# Nanobody design against a ribonuclease P protein

The target was the protein component of ribonuclease P from Cytophagales, or possibly one domain of it.

Target sequence: MEGTNHTYRKYSFPKRERLSSKKLIDALFTKGASFYFYPFSVRFLLADENTTCHQFMVSVSKRNFKRAVDRNRIKRLIRESYRLHKHLLDEHLPQGKFLLIAYIYTGKEIHPYDFIESKLVDSFRRLKSKMDQ

Starting nanobody (VHH): EVQLVESGGGLVQPGGSLRLSCAASGRTSDIVIIGWFRQAPGQEREFVALIRDDDDSTDYSDSAKGRFTISRDNAKNTVYLQMNSLKPEDTGVYFCAALDYSPVLTVYWGQGTQVTVSS

The two are predicted to dock like this:
């Protein structure tokens, strides 16, 4: 099941899906909601109708990982998992609705990809639960 | 808890420069993103610039790009906004904001510092 509304590039992560728009960052800071789902701290907002795709940002805690190479590896693992599974976000959203999402990795070790993948996918269900509240 | 205190605002003529400071105190090791927002009278608060903790990458609003520079001094837990070539439309209250985790992401706001650009 595709899970995305009429998007046929299910596994790509193009530049427009990266959370870099100044307007969307401002909205996330002023309106977003947050939750914790180990190993992630997550902040999200259901975007308005002017947004045409999900917007995703990832960051890694400097407190737990002093070397940039380690942080970049963790970010790559998370981005790859997001790229492969972002279509699942559409399963629980109304047609034409998209999310602005920031994920902060707060784990104290570099977990294997399978662990990160499982946790990221599970966190999408928590996102849906938080939106229904 | 994080406390943010802005300083460096003032009255300046068009074309002039100001350097704003945002001093962070409290549990500052958990700040993920810190940035500057501004609000003119009767307007909504708008994004100006941000810097990310993990790689020092930055983003700017279109109005700030090329004129403003955000930077950080980790030893002093202070973030700066260097504002050059100031215009009357840059007038407003400038707020520092931090996205902090512990473990739930929370946004903290400073009280603001006034910037007035007029002849």
């Amino acid at each position: 099941m595709e899970g995305t509304n009429h998007t046929y590039r299910k596994y790509s992560f193009p530049k427009r899906e990266r959370l870099s728009s100044k307007k969307l960052i401002d909205a996330l800071f002023t309106k977003g909601a947050s939750f914790y789902f180990y190993p992630f701290s997550v902040r999200f907002l259901l975007a308005d109708e002017n947004t045409t795709c999900h917007q995703f940002m990832v960051s890694v805690s400097k407190r737990n990982f002093k070397r940039a190479v380690d942080r970049n590896r963790i970010k790559r693992l998370i981005r790859e998992s997001y790229r492969l599974h972002k279509h699942l976000l559409d399963e629980h959203l109304p047609q034409g609705k998209f999310l602005l999402i920031a994920y902060i990795y707060t784990g104290k070790e570099i977990h294997p990809y399978d662990f990160i993948e499982s946790k990221l996918v599970d966190s999408f269900r928590r996102l849906k639960s938080k939106m229904d509240q | 808890e994080v406390q943010l205190v802005e300083s460096g605002g003032g009255l300046v003529q068009p074309g002039g420069s100001l350097r704003l400071s945002c001093a962070a105190s409290g549990r500052t090791s958990d700040i993920v993103i810190i940035g500057w927002f501004r609000q003119a009278p009767g307007q909504e608060r708008e994004f100006v610039a941000l810097i990310r903790d993990d790689d020092d990458s930055t983003d700017y609003s279109d109005s700030a790009k090329g004129r403003f520079t955000i930077s950080r001094d980790n030893a002093k837990n202070t973030v700066y906004l260097q504002m050059n070539s100031l215009k009357p439309e840059d007038t407003g209250v400038y707020f520092c904001a931090a996205l902090d985790y512990s473990p739930v992401l929370t946004v903290y706001w400073g009280q603001g510092t006034q910037v007035t650009v007029s002849s």

The site on the target comprised a helix running from Ser21 to Lys31, strands bearing Ser34, Ser41, Arg43, Met57 and Ile104, a loop containing Ser61 to Arg63, and the helical residues Arg71 and Lys75. Numbering is sequential along each chain and follows no antibody scheme. All structures and binding outcomes were computed, not measured. Each design was made from, and compared with, the best one so far, called the parent sequence.

## CDR3 at the helix and strands

Following three CDR3 changes, alanine 97 to leucine, alanine 98 to phenylalanine and leucine 105 to isoleucine, the complex was predicted to be more stable. Ala97 had touched target Phe29, and the longer Leu97 also reached Ile25, plausibly covering more of this nonpolar patch. Phe98 made no lasting target contact, while Ile105 kept the leucine's packing and backbone hydrogen bonds along the strands. The changes were not separated here, and all three passed into the new parent sequence.

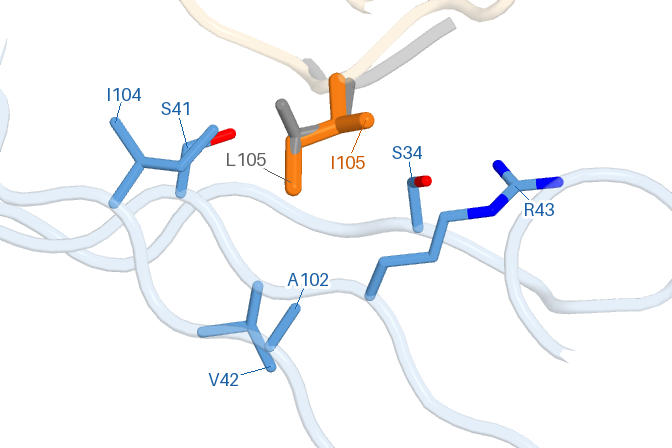
Leucine 105 (gray) to isoleucine (orange), with target Ser34, Ser41, Val42, Arg43 and Ile104 in blue. These views use one predicted model apiece and draw its polar contacts as dashes; the discussion ignores those that don't recur across predictions.

## CDR1 and CDR2 near the basic loop

For serine 29 to asparagine, aspartate 30 to tyrosine and isoleucine 33 to serine in CDR1, the prediction was much worse binding. Position 29 lost its backbone hydrogen bond to target Arg63, and Tyr30 lay against target Asn64 instead of bonding to Ser61. The small, polar Ser33 still met target Phe29 but no longer Leu24 or Met57. Any of these losses could have mattered.

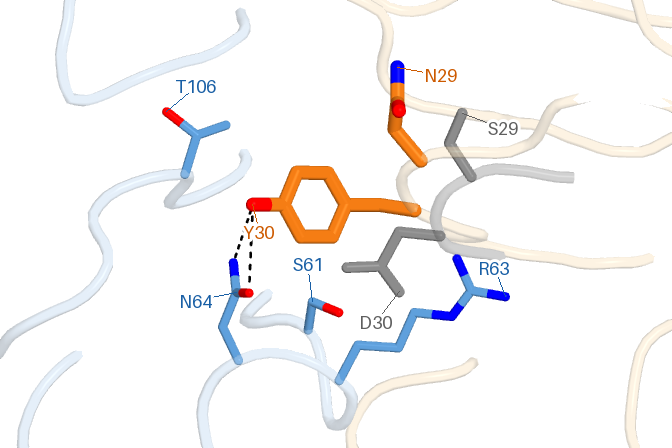
Aspartate 30 to tyrosine and serine 29 to asparagine, near target Ser61, Arg63 and Asn64.

Carrying aspartate 54 to asparagine in CDR2, the nanobody was predicted to bind far worse than the parent sequence. Asp54 had formed a salt bridge with target Lys75, a hydrogen bond to Ser59 and a backbone hydrogen bond to Arg71. The variant could not be placed reliably on the target. Asparagine is similar in size but neutral, which suggested that the charge was important.

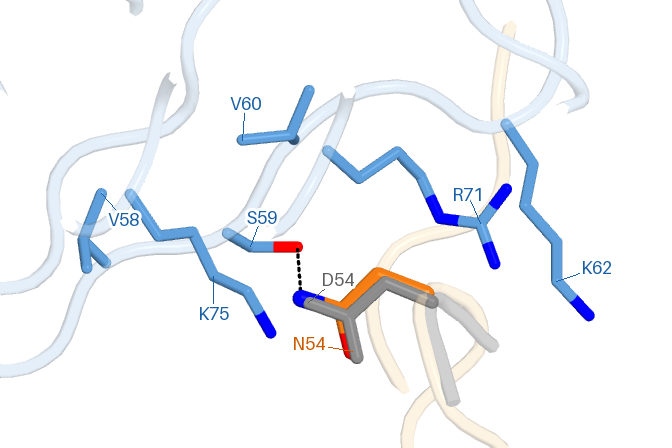
Aspartate 54 to asparagine, with target Ser59, Arg71 and Lys75.

Changing serine 29 to tryptophan in CDR1 was expected to impair binding severely. The backbone hydrogen bond to target Arg63 gave way to a glancing contact, and binder Ile33 came away from target Met57. The bulky indole may have shifted how the loop sat.

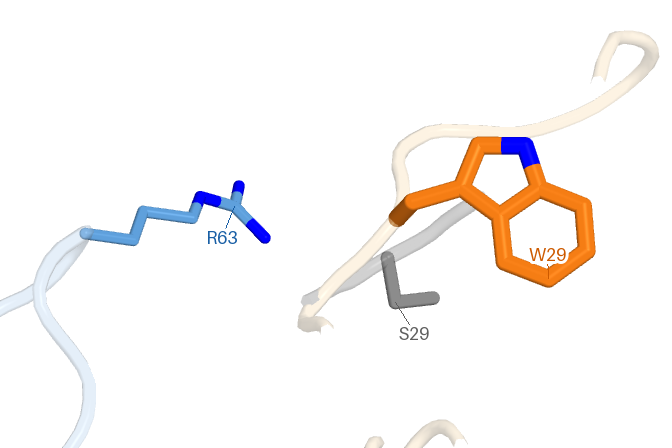
Serine 29 to tryptophan, beside target Arg63.

## The strand face and its borders

After leucine 97 to alanine, valine 104 to aspartate and isoleucine 105 to glycine in CDR3, the modelled complex was much less stable. Ala97 fell short of target Ile25. Asp104 and Gly105 made backbone hydrogen bonds to target Ser34 and Arg43, respectively, but the isoleucine's packing against target Ser41, Val42, Arg43 and Ile104 was gone. The new bonds apparently could not replace the buried nonpolar surface.

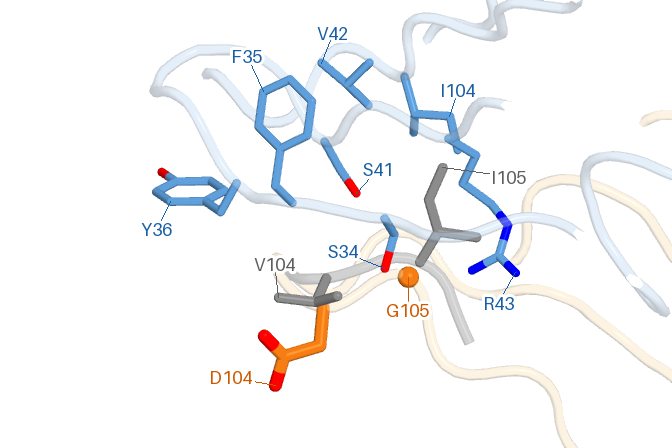
Isoleucine 105 to glycine and valine 104 to aspartate, with target Ser34, Ser41, Arg43 and Ile104.

The computed verdict on isoleucine 33 to leucine in CDR1 was much weaker binding. Leu33 retained target Leu24 and Phe29 but lost Met57, and the binder's framework Arg45 parted from target Thr30. Since the two side chains are isomers, shape probably mattered here beyond hydrophobicity.

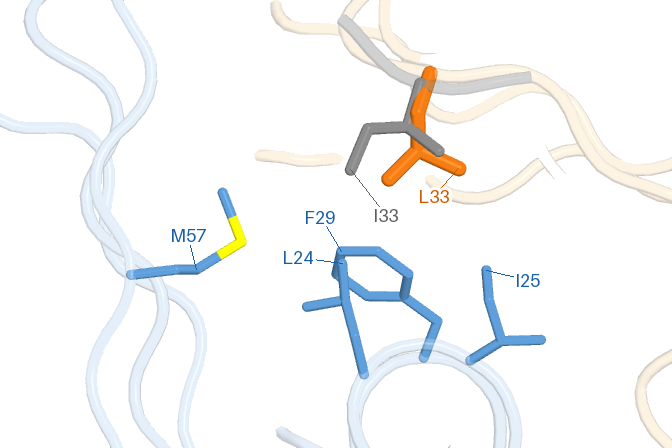
Isoleucine 33 to leucine, among target Leu24, Phe29 and Met57.

With aspartate 53 to asparagine in CDR2, plus proline 103 to phenylalanine and valine 104 to phenylalanine in CDR3, predicted binding fell far below that of the parent sequence. Asp53 had only grazed target Lys62. Pro103 had rested on target Tyr36 with a backbone hydrogen bond to Ser41, and Val104 had lain on target Ser34. No dependable binding geometry emerged, so crowding by the new rings remained a conjecture.

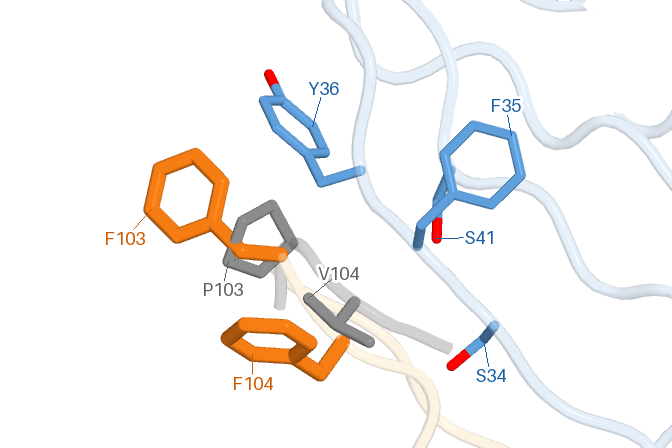
Proline 103 and valine 104 each to phenylalanine, with target Ser34, Tyr36 and Ser41.

Valine 32 to leucine in CDR1 was predicted to weaken binding greatly. Both side chains touched target Ile104, but binder Ser29 lost its bond to target Arg63, and binder Ile33 lost target Met57. The extra carbon may have displaced its neighbours in the loop.

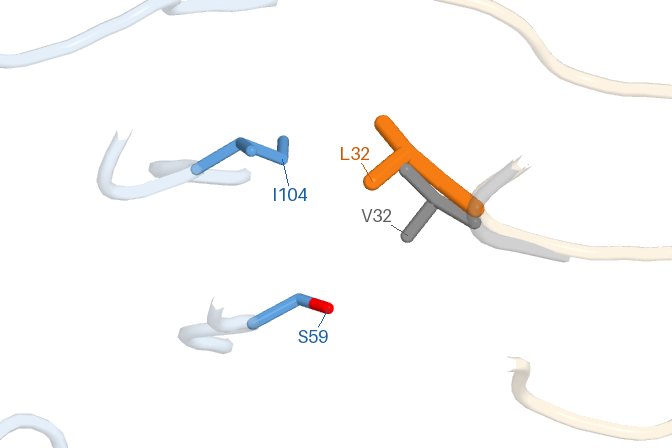
Valine 32 to leucine, near target Ser59 and Ile104.

## The helices and the basic loop

Following serine 29 to arginine, aspartate 56 to threonine and leucine 97 to glutamate, one in each CDR, the computed complex was far less stable. The nanobody had no reliable placement, leaving the cause uncertain. The changes put a positive charge near target Arg63, removed the acid that had paired with Lys62, and introduced a carboxylate where leucine had met the nonpolar Ile25 and Phe29.

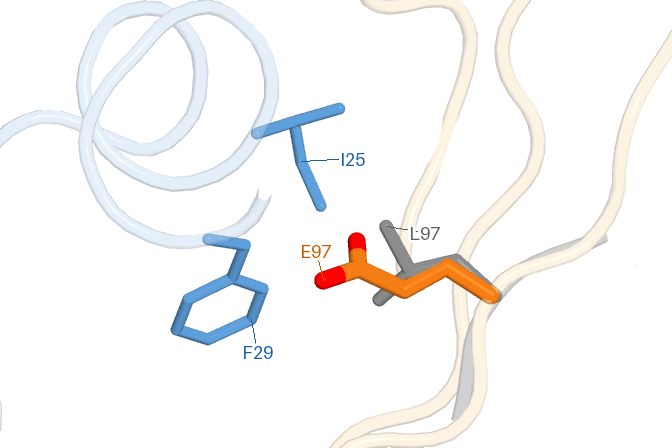
Leucine 97 to glutamate, overlaid on the parent's pose, with target Ile25 and Phe29.

For aspartate 54 to phenylalanine in CDR2, the prediction was much poorer binding. No trustworthy arrangement of the complex was found. A phenyl ring can neither pair with target Lys75 nor hydrogen bond to Ser59, so the result fitted the need for a carboxylate inferred from the asparagine design.

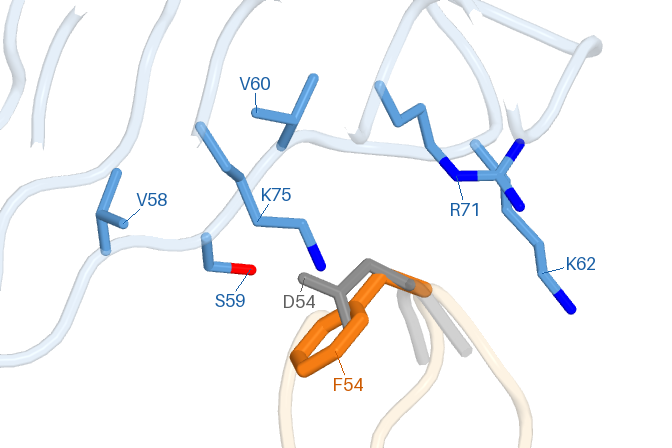
Aspartate 54 to phenylalanine, overlaid on the parent's pose, with target Ser59, Arg71 and Lys75.

Carrying serine 29 to phenylalanine, threonine 58 to alanine and valine 107 to threonine, again one per CDR, the nanobody was predicted to bind much worse than the parent sequence. Phe29 of the binder lost the backbone bond to target Arg63, while position 58 had no persistent contact in either form. Thr107 traded packing on the target's own Phe29 for a hydrogen bond to that residue's backbone. The earlier tryptophan result made position 29 a plausible contributor.

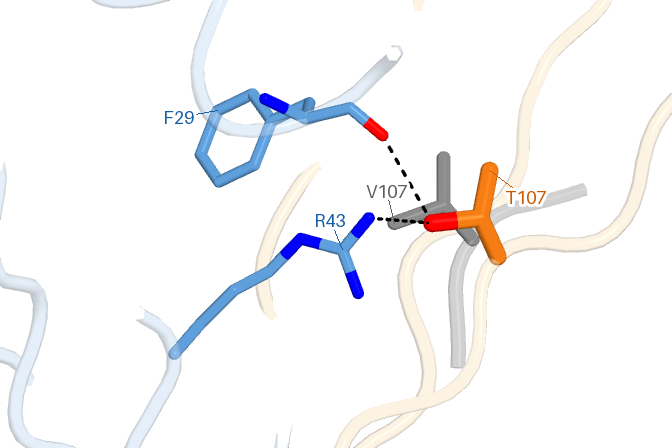
Valine 107 to threonine, with target Phe29 and Arg43.

Together, leucine 50 to isoleucine, arginine 52 to methionine and aspartate 54 to tyrosine in CDR2 were expected to impair binding sharply. Leu50 had covered target Ser21 and Ile25, and Arg52 had hydrogen bonded to target Ser21. The variant could not be positioned with confidence. Losing Asp54 may have been enough, given the single changes there.

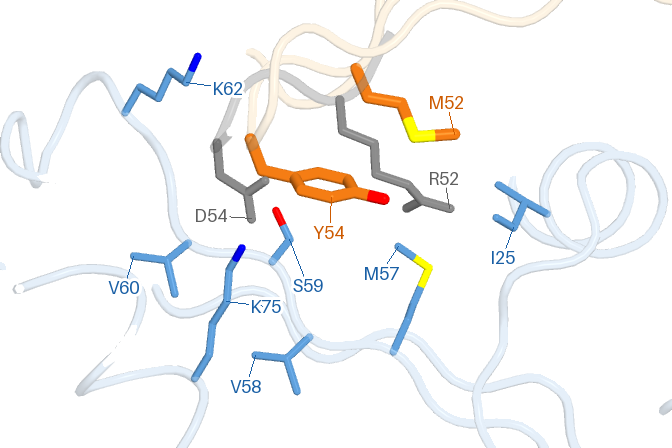
Aspartate 54 to tyrosine and arginine 52 to methionine, with target Ile25, Met57, Ser59 and Lys75.

## CDR3 beside target Ile104

Following tyrosine 101 to valine, the complex was predicted to be more stable. Tyr101 had touched target Ser61, Ile104 and Thr106 and hydrogen bonded to Asn64, whereas valine kept only Ile104. Binder Val107 gained target Arg43, but other contacts lapsed, including the backbone bond from binder Ile105 to target Ser41. The contacts did not readily explain the gain. This design became the parent sequence.

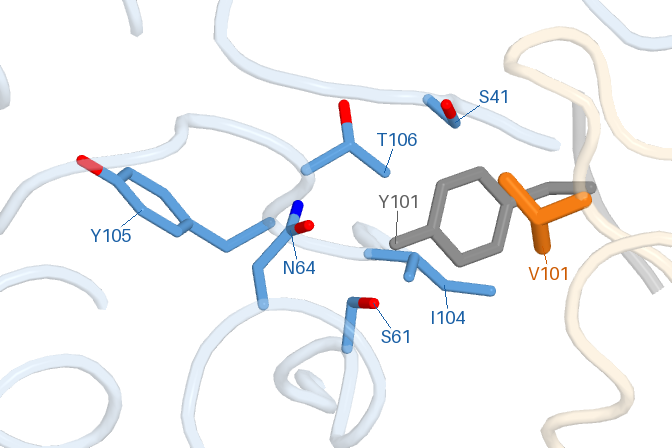
Tyrosine 101 to valine, with target Ser61, Asn64, Ile104 and Thr106.

## The helix around target Ser21 and Ile25

The computed verdict on arginine 52 to serine in CDR2 was essentially unchanged binding. The hydrogen bond to target Ser21 disappeared, and Ser52 only brushed target Ser59, so that bond probably contributed little. The parent sequence kept its arginine.

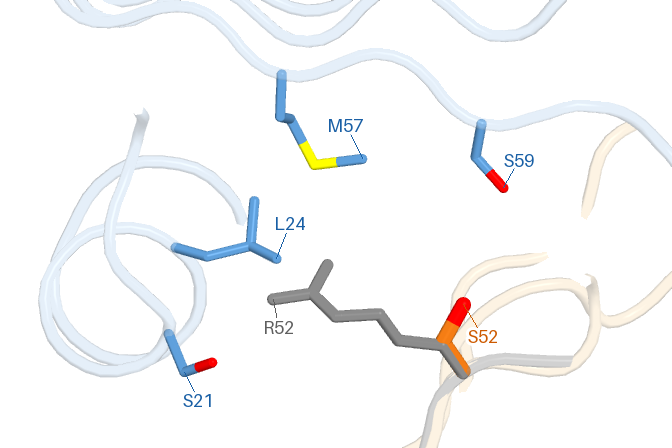
Arginine 52 to serine, with target Ser21, Leu24, Met57 and Ser59.

With leucine 97 to isoleucine in CDR3, the nanobody was predicted to bind far worse than the parent sequence. Ile97 held target Phe29 but missed Ile25, as alanine had, and binder Phe37 also lost target Ile25. This single change supported the inference that leucine's reach across the patch mattered.

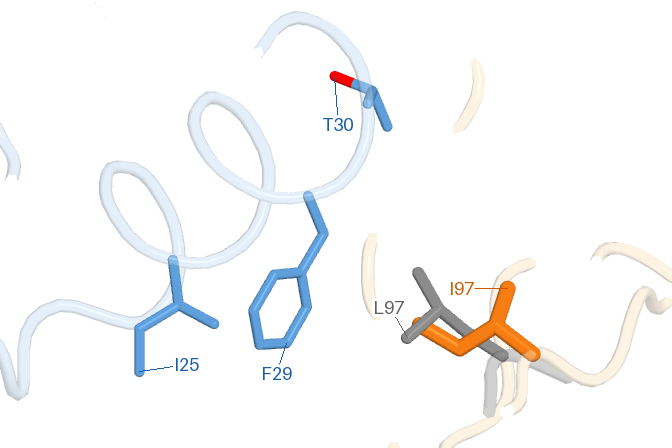
Leucine 97 to isoleucine, with target Ile25, Phe29 and Thr30.

Leucine 50 to phenylalanine in CDR2 was expected to reduce binding greatly. The ring kept target Ile25 but lost Ser21, and binder Arg45 and Phe47 lost their hydrogen bonds to target Thr30 and Asp26, respectively. The larger side chain may have unseated the framework from the helix.

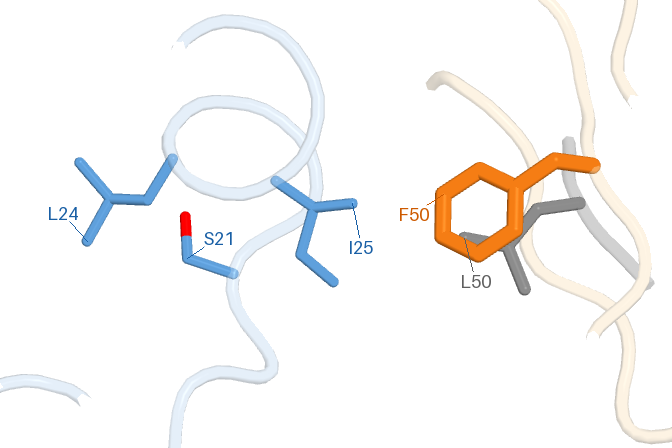
Leucine 50 to phenylalanine, with target Ser21, Leu24 and Ile25.

## The whole interface

The best design combined alanine 97 to leucine, alanine 98 to phenylalanine, tyrosine 101 to valine and leucine 105 to isoleucine. It was predicted to bind far better than the starting nanobody, and its interface was modelled with confidence.

Final sequence: EVQLVESGGGLVQPGGSLRLSCAASGRTSDIVIIGWFRQAPGQEREFVALIRDDDDSTDYSDSAKGRFTISRDNAKNTVYLQMNSLKPEDTGVYFCLFLDVSPVITVYWGQGTQVTVSS

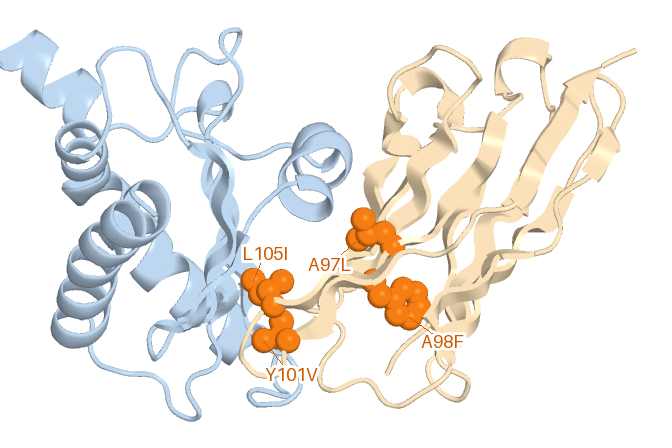
The final complex, with the target in pale blue, the nanobody in pale orange and side chains that differ from the start as orange spheres.

The predictions favored closely fitted aliphatic side chains over target Ile25, Phe29, Met57 and Ile104. On the binder, these were Val32, Ile33, Leu50 and Leu97, where even nonpolar replacements were costly, and valine in preference to tyrosine at 101. Leucine and isoleucine at 105 both covered the strands, although that position was never changed alone. Among polar positions, the predictions favored Asp54 facing target Lys75 and a small Ser29 whose backbone could reach target Arg63. Binder position 52 tolerated serine.

The changes to avoid, by the same predictions, were removing the charge at binder position 54, adding bulk at 29, 32 or 50, and altering the branching at 33 or 97. Every much weaker design that could still be placed also lost the hydrogen bond from framework Arg45 to target Thr30, suggesting that the loops should fit without disturbing the framework's seat on the helix.